# Substitutions in a minibinder directed at a putative CHC2 zinc finger

The target was a putative CHC2 zinc finger from Verrucomicrobiota, possibly one domain of a larger protein.

Target sequence: MKKIIKKSSIEALKRQVSLLDLLSEDMQLTRVGDYYVAPSPFVPTNPVTLCVNCHVNRWRCTATGKHGDAIEYLKLAYRLPFIAAVEWLAKRYGFRLEYEGPTGAFGGIPQAELPLEAA

Starting 86-residue minibinder: HREFRRLRRRFAARRFRSAQDIAEAIQEILEYFRRNRGADRREVADEFSELLASGIRYLKGMPPSDRREIERVLKEILDYIFELEQ

Modelled complex:
Amino acid sequence: MKKIIKKSSIEALKRQVSLLDLLSEDMQLTRVGDYYVAPSPFVPTNPVTLCVNCHVNRWRCTATGKHGDAIEYLKLAYRLPFIAAVEWLAKRYGFRLEYEGPTGAFGGIPQAELPLEAA
Amino acid sequence: HREFRRLRRRFAARRFRSAQDIAEAIQEILEYFRRNRGADRREVADEFSELLASGIRYLKGMPPSDRREIERVLKEILDYIFELEQ
Repeated sequence: MKKIIKKSSIEALKRQVSLLDLLSEDMQLTRVGDYYVAPSPFVPTNPVTLCVNCHVNRWRCTATGKHGDAIEYLKLAYRLPFIAAVEWLAKRYGFRLEYEGPTGAFGGIPQAELPLEAA
Repeated sequence: HREFRRLRRRFAARRFRSAQDIAEAIQEILEYFRRNRGADRREVADEFSELLASGIRYLKGMPPSDRREIERVLKEILDYIFELEQ
């Protein structure tokens, strides 16, 4: 049976995660007004820009058109499945996920480690 | 769109003496784009990406006290880039 994370739990997690804080662990960000910018991890041979809009907590890679929130970043940059990305963020930020199903929540934060390679 | 690309490439190849000159050059390119907004925003996104990359390169080479002029115009590029997502 597939585990299913409650939608409300995912949305609450997203409100707690700072995309800027997450990305600061991977890259050196340069502030540009209300935005932050860094070399994109998706284009390794050209310092094309990953842009972060802190007001809405979202990013965009200008060369590839890839964009999203913290979950999408982990999915694309670390090639994680959706559930693994959510669980990683929950563990990183001490957030207790709630799961759906007759068996109830599966409890605690799953043990997930960041993938060995970034994109 | 060819003219925008030509202006952007000329900007990337120039040597500038001041942050103000860099900001003015970027502003001129942005004003050209605003006057010619009939183009598909996705088709011009690559040119904005390259203009932004060039401007950030100049920004990183500047002491913090000189960065404000360039930051102002780069913010306008970023505003356009994020507007394209909507």

The site comprised target strands bearing V32, Y35, V37, C51 and R60, with adjoining loops that included P47, V48 and T62. The binder faced it with helices 3 and 4. All structures and outcomes were computational predictions, not assay results. Each candidate was built on and compared with the best design so far, termed the parent.

## 1. F82H

Binder F82, in helix 4, packed against target Y35, C51, N53 and R60. The F82H variant was predicted to bind worse and was dropped. No reliable pose emerged. Histidine is smaller and more polar than phenylalanine and probably covered this patch less well.

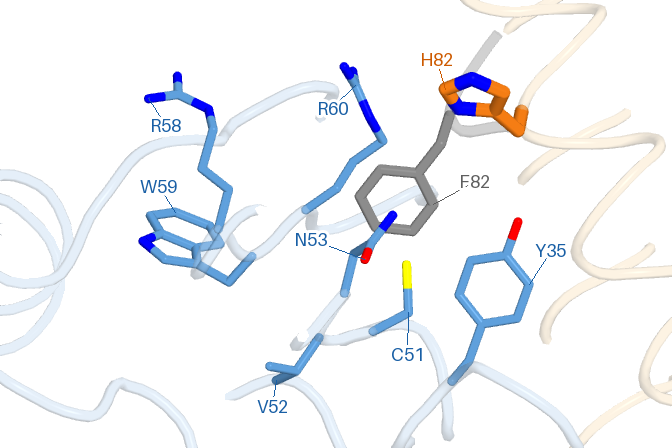
F82H near target Y35, C51, N53 and R60, with the old side chain gray, the new one orange and target residues blue. These views use one predicted model apiece and draw its polar contacts as dashes; the text follows the consensus of the predictions, so the two can differ.

## 2. L78N

Binder L78, in helix 4, lay against target V32, Y35, V37 and C51. The L78N candidate fell far below the parent in predicted binding and was discarded. Its placement was uncertain, but a polar amide probably suited this hydrophobic cluster poorly.

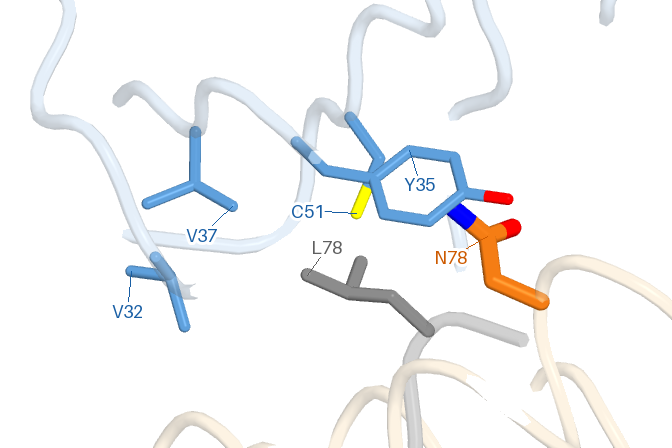
L78N with target V32, Y35, V37 and C51.

## 3. A53F and L59P

In binder helix 3, A53 grazed target P47, and L59 grazed target R31 and V32. Relative to the parent, A53F with L59P was computed to be much weaker and was rejected. It could not be placed with confidence. Proline may have disrupted the helix, or phenylalanine crowded the interface.

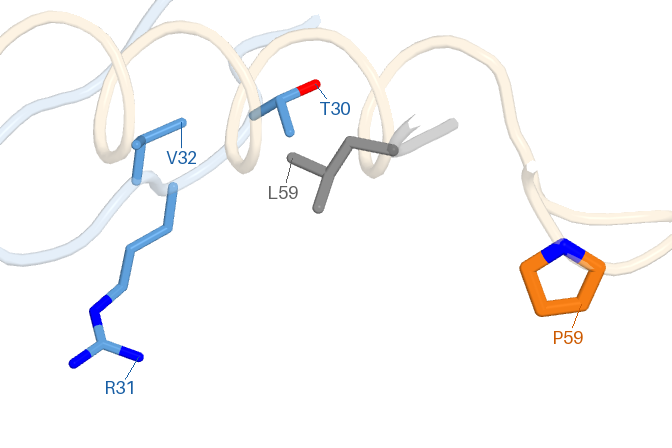
L59P, laid onto the parent's pose, with target T30, R31 and V32.

## 4. F82W

F82W replaced the binder ring that rested on target Y35, C51, N53 and R60. Modeling suggested that the binder gained affinity, and this candidate became the parent. Tryptophan kept those contacts and added target R58 and W59. Together with the histidine result, this implied a preference for a broad, largely nonpolar ring.

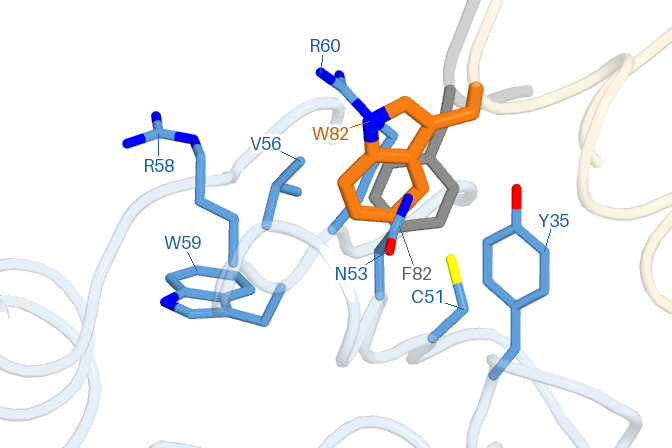
F82W with target Y35, C51, N53, R58, W59 and R60.

## 5. L74K

Binder L74, in helix 4, made only marginal contact with target V32. The predicted interface for L74K was far poorer than the parent's, and it was set aside. No dependable pose was obtained. Charge may have been unwelcome beside the valine, or leucine may have supported the binder's own fold.

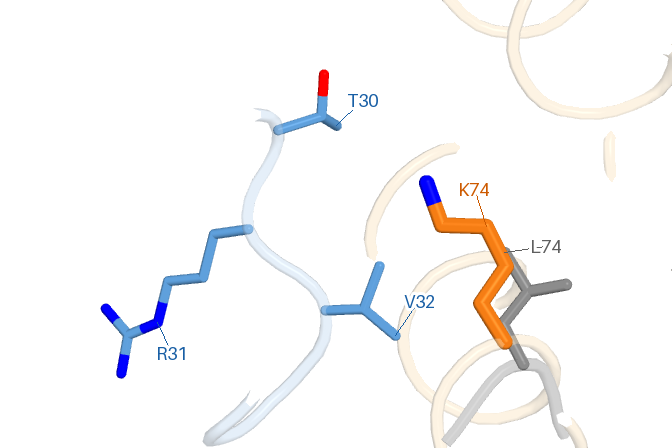
L74K with target T30, R31 and V32.

## 6. E85L

Binder E85, at the end of helix 4, packed on target R60 and formed a salt bridge with it. The E85L variant was predicted to bind better and was carried forward. Leucine packed against target R60 and T62, and its backbone hydrogen-bonded to R60. Covering the arginine's aliphatic stem was apparently worth more than pairing with its charge.

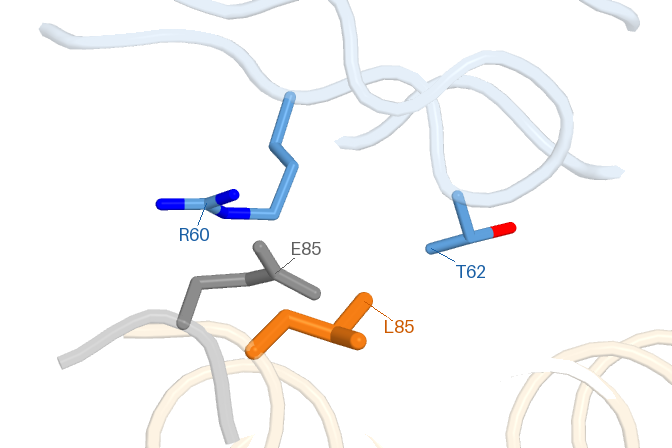
E85L with target R60 and T62.

## 7. R42N and D79F

Binder R42, in helix 3, hydrogen-bonded to the backbone of target A63, while binder D79, in helix 4, packed on and hydrogen-bonded to target Y35. The candidate carrying R42N and D79F greatly underperformed the parent in predicted binding and was dropped. N42 held no stable contact and F79 only brushed target Y35, although binder L74 now packed on target V32. Either lost hydrogen bond could have contributed.

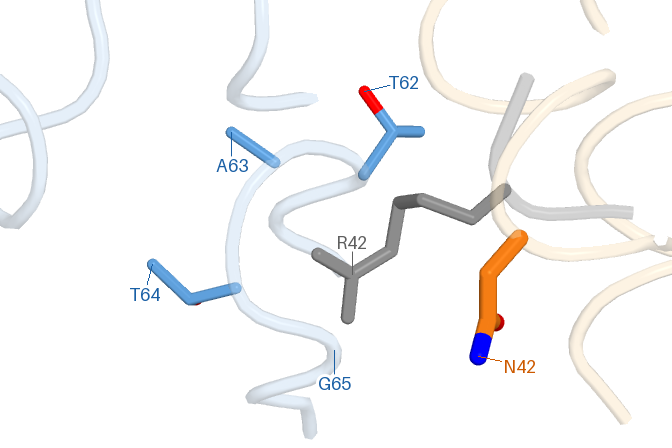
R42N with target T62, A63, T64 and G65.

## 8. R42L and Q86S

R42L replaced the binder arginine bonded to the backbone of target A63, and Q86S the terminal glutamine that skimmed target R60. The pair was computed to bind more strongly and became the parent. L42 packed on target T64, while S86 remained peripheral. New nonpolar contact was a plausible cause, though neither substitution was tested alone. The arginine's hydrogen bond was evidently dispensable.

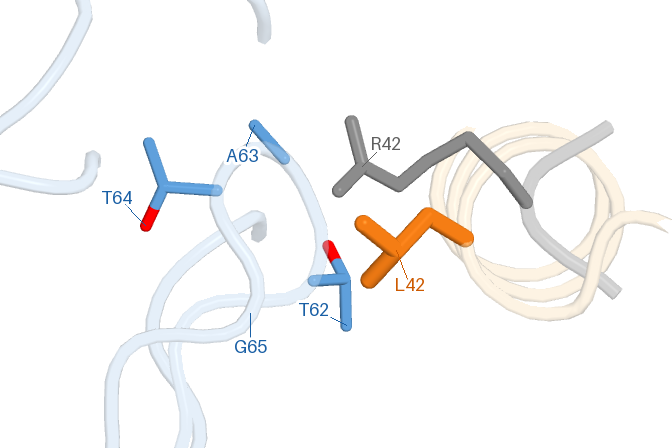
R42L with target T62, A63, T64 and G65.

## 9. E71K

Binder E71, in helix 4, lightly touched target V32. Modeling suggested that E71K lost affinity, so the parent stood. Lysine hydrogen-bonded to the backbone of target R31, but binder L52 lost its packing on target V48. The new bond may not have offset that loss or the positive charge introduced near an arginine.

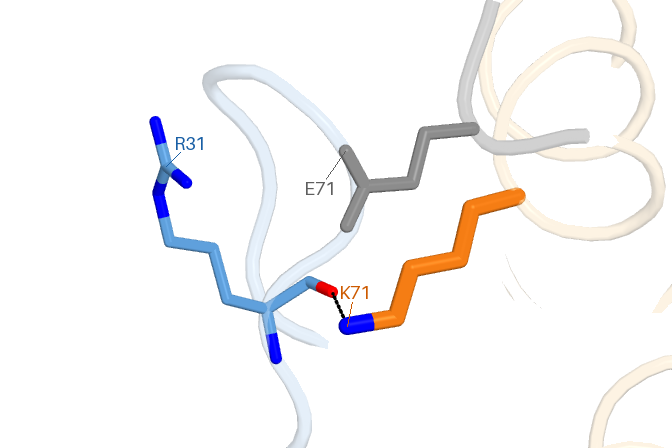
E71K with target R31.

## 10. A53G, K75H and I77M

Binder A53 rested on target P47; in helix 4, K75 rested on target Y35 and I77 had no persistent target contact. With A53G, K75H and I77M, the predicted interface was about as good as the parent's, which was retained. G53 only grazed target V48, H75 packed on target D34 and Y35, and M77 stayed uninvolved. Small gains and losses may have cancelled.

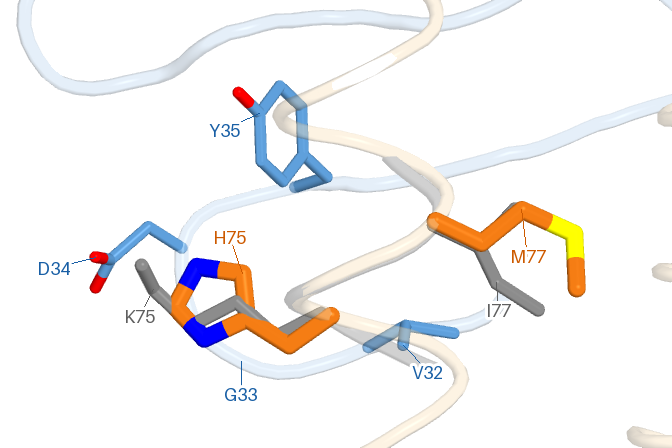
K75H and I77M, with target V32, G33, D34 and Y35.

## 11. L78F

L78F enlarged the binder residue seated among target V32, Y35, V37 and C51. The variant was predicted to bind far worse and was rejected. Phenylalanine touched the same residues, but binder L52 no longer packed on target V48. The ring may have pushed the surfaces apart. Taken with L78N, this suggested that both hydrophobicity and shape mattered.

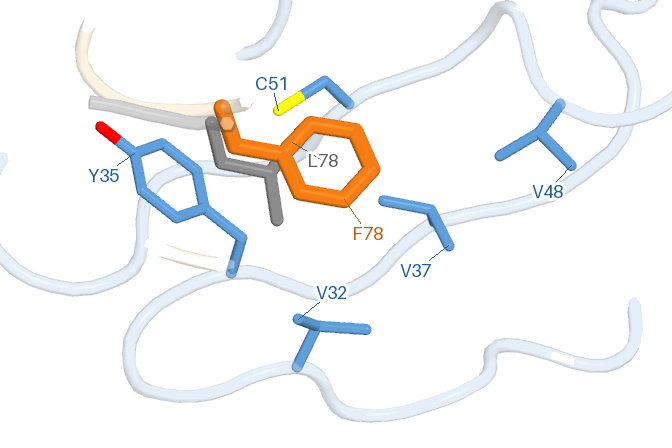
L78F with target V32, Y35, V37, V48 and C51.

## 12. A53G and R67Q

Binder A53 packed on target P47, whereas binder R67, in helix 4, made no lasting target contact. The candidate with A53G and R67Q roughly matched the parent in predicted binding and was not adopted. G53 skimmed target V48 and Q67 remained uninvolved. Binder D46 and S49 gained packing on target A63 and T62, respectively, perhaps compensating for the missing methyl group.

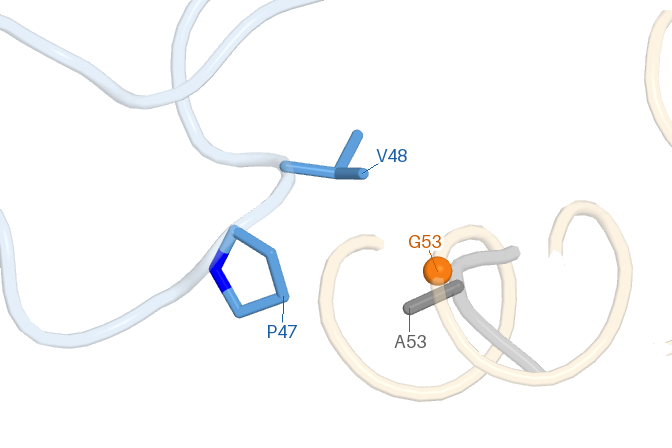
A53G with target P47 and V48.

## 13. L74K

L74K was introduced into the current parent, where binder L74 still only grazed target V32. It was computed to be much weaker and was discarded. This time lysine packed on V32, so lost contact did not explain the result. A misplaced charge or weakened binder core remained plausible.

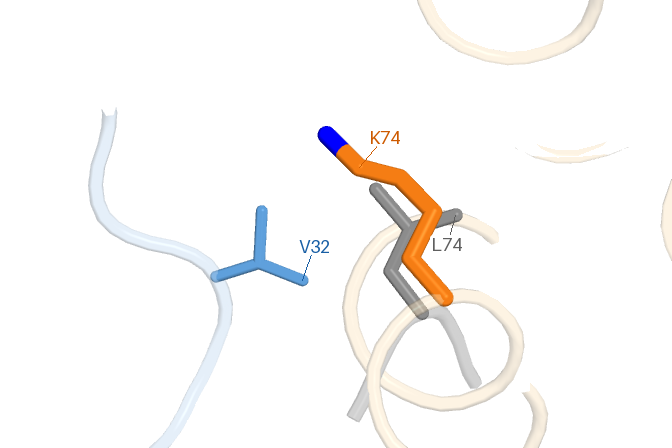
L74K with target V32.

## 14. S49N

Binder S49, in helix 3, hydrogen-bonded to target T62. Modeling suggested that S49N lowered affinity, and it was not kept. Asparagine preserved the bond, leaving no clear explanation in the contacts; the larger side chain may have fitted less comfortably.

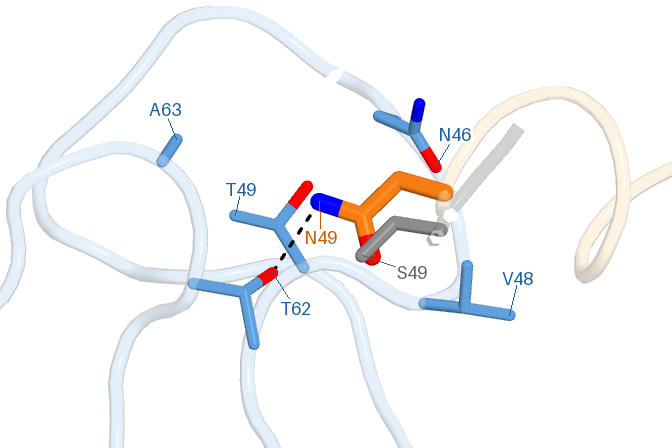
S49N with target N46, V48, T49, T62 and A63.

## 15. I81Y

Binder I81, in helix 4, had slight contact with target T62. The predicted interface for I81Y was far inferior, and the parent stood. Tyrosine packed on target C51 and T62 and hydrogen-bonded to the T62 backbone. However, binder L42 lost its packing on target T64, and binder S49 its bond to T62. The bulky ring probably displaced helix 3.

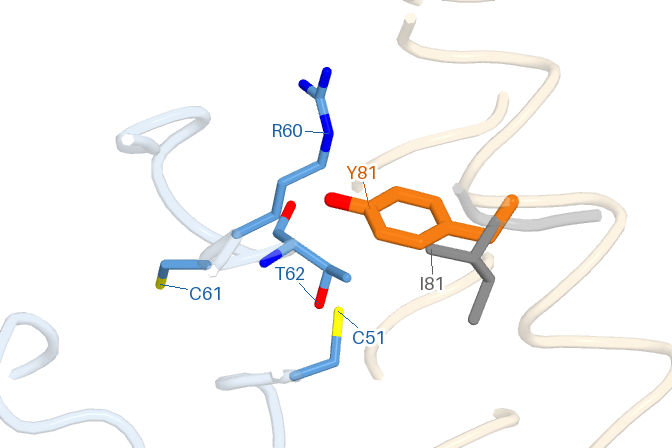
I81Y with target C51, R60, C61 and T62.

## 16. D46N, L74M and D79L

Binder D46, in helix 3, brushed target N46, T62 and A63. Binder L74 grazed target V32, and binder D79 packed on and hydrogen-bonded to target Y35. With D46N, L74M and D79L, the variant was predicted to bind far worse and was dropped. No convincing pose was found. As in candidate 7, removal of D79 was a possible cause, but was not isolated.

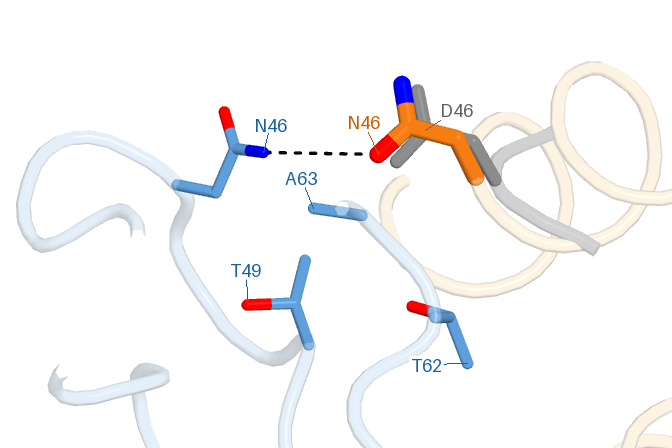
Binder D46N with target N46, T49, T62 and A63.

## 17. S86D

The binder's terminal S86 made glancing contact with target R60. The S86D candidate underperformed the parent in predicted binding and was set aside. Aspartate formed a salt bridge with R60, so the contacts did not account for the decline. As at position 85, an acidic partner for this arginine seemed to offer no advantage.

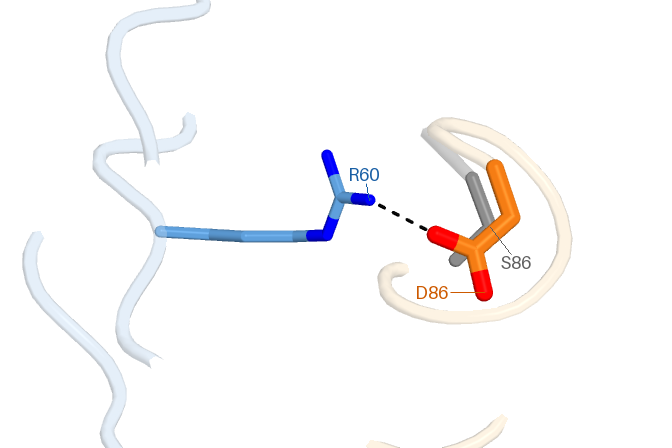
S86D with target R60.

## 18. A12L, D46N and K75H

Binder A12, in helix 1, had no sustained target contact. Binder D46 skimmed target N46, T62 and A63, and binder K75 lay on target Y35. The combination of A12L, D46N and K75H was computed to bind more strongly and was adopted.

L12 stayed off the interface, H75 kept the Y35 contact, and binder N46 packed on target T62, as did binder L42. Binder S49 traded its hydrogen bond to T62 for one to the backbone of target P47, and binder K60 gained one to target T30. Binder L78 and L85 lost packing on target C51 and T62, respectively. The interface appeared to have resettled, with no single substitution demonstrably responsible.

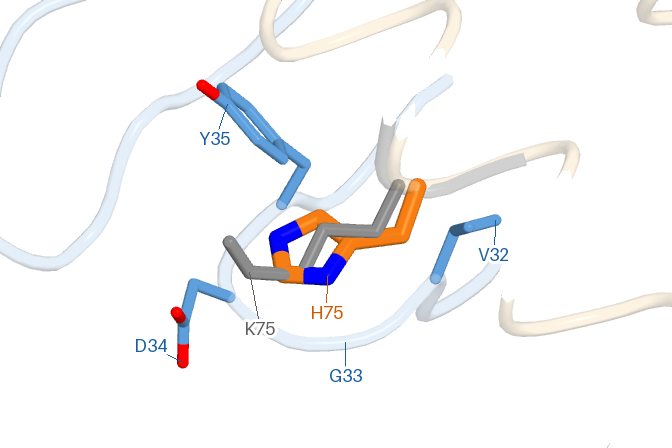
K75H with target V32, G33, D34 and Y35.

## Final design

Candidate 18 was the best overall, carrying A12L, R42L, D46N, K75H, F82W, E85L and Q86S. Its interface was confidently modeled, and its predicted binding far exceeded that of the starting design.

Final sequence: HREFRRLRRRFLARRFRSAQDIAEAIQEILEYFRRNRGADRLEVANEFSELLASGIRYLKGMPPSDRREIERVLHEILDYIWELLS

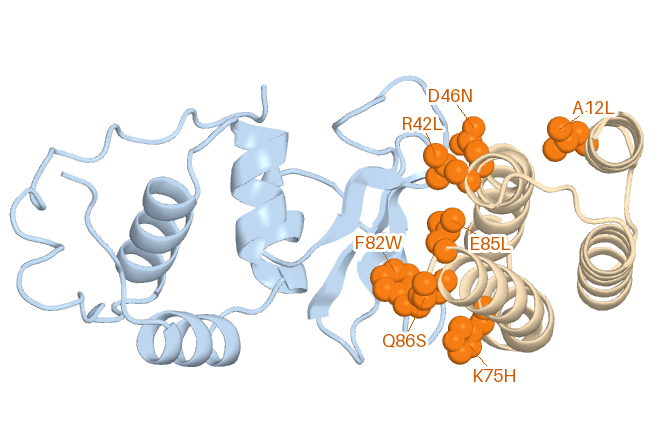
The final complex, with the target pale blue, the binder pale orange and side chains differing from the start as orange spheres.

## What the predictions favored

On binder helix 4, the predictions favored leucine at 78 against target V32, Y35 and V37, a broad tryptophan ring at 82 between target Y35 and R60, and leucine at 85 along R60. Binder H75 and D79 also engaged Y35, and both candidates that replaced the hydrogen-bonding aspartate fared much worse, albeit alongside other substitutions.

On binder helix 3, L42, A45 and N46 covered target T62, and serine was preferred to asparagine at 49. Binder L52, A53, I56 and K60 extended the interface across target P47, V48, V32 and T30.

The predictions disfavored asparagine or phenylalanine at binder position 78, histidine at 82, tyrosine at 81, lysine at 71 or 74, and acidic residues at 85 or 86. Overall, they favored well-fitted nonpolar packing over added polar bonds, especially where those bonds came at the expense of neighboring contacts.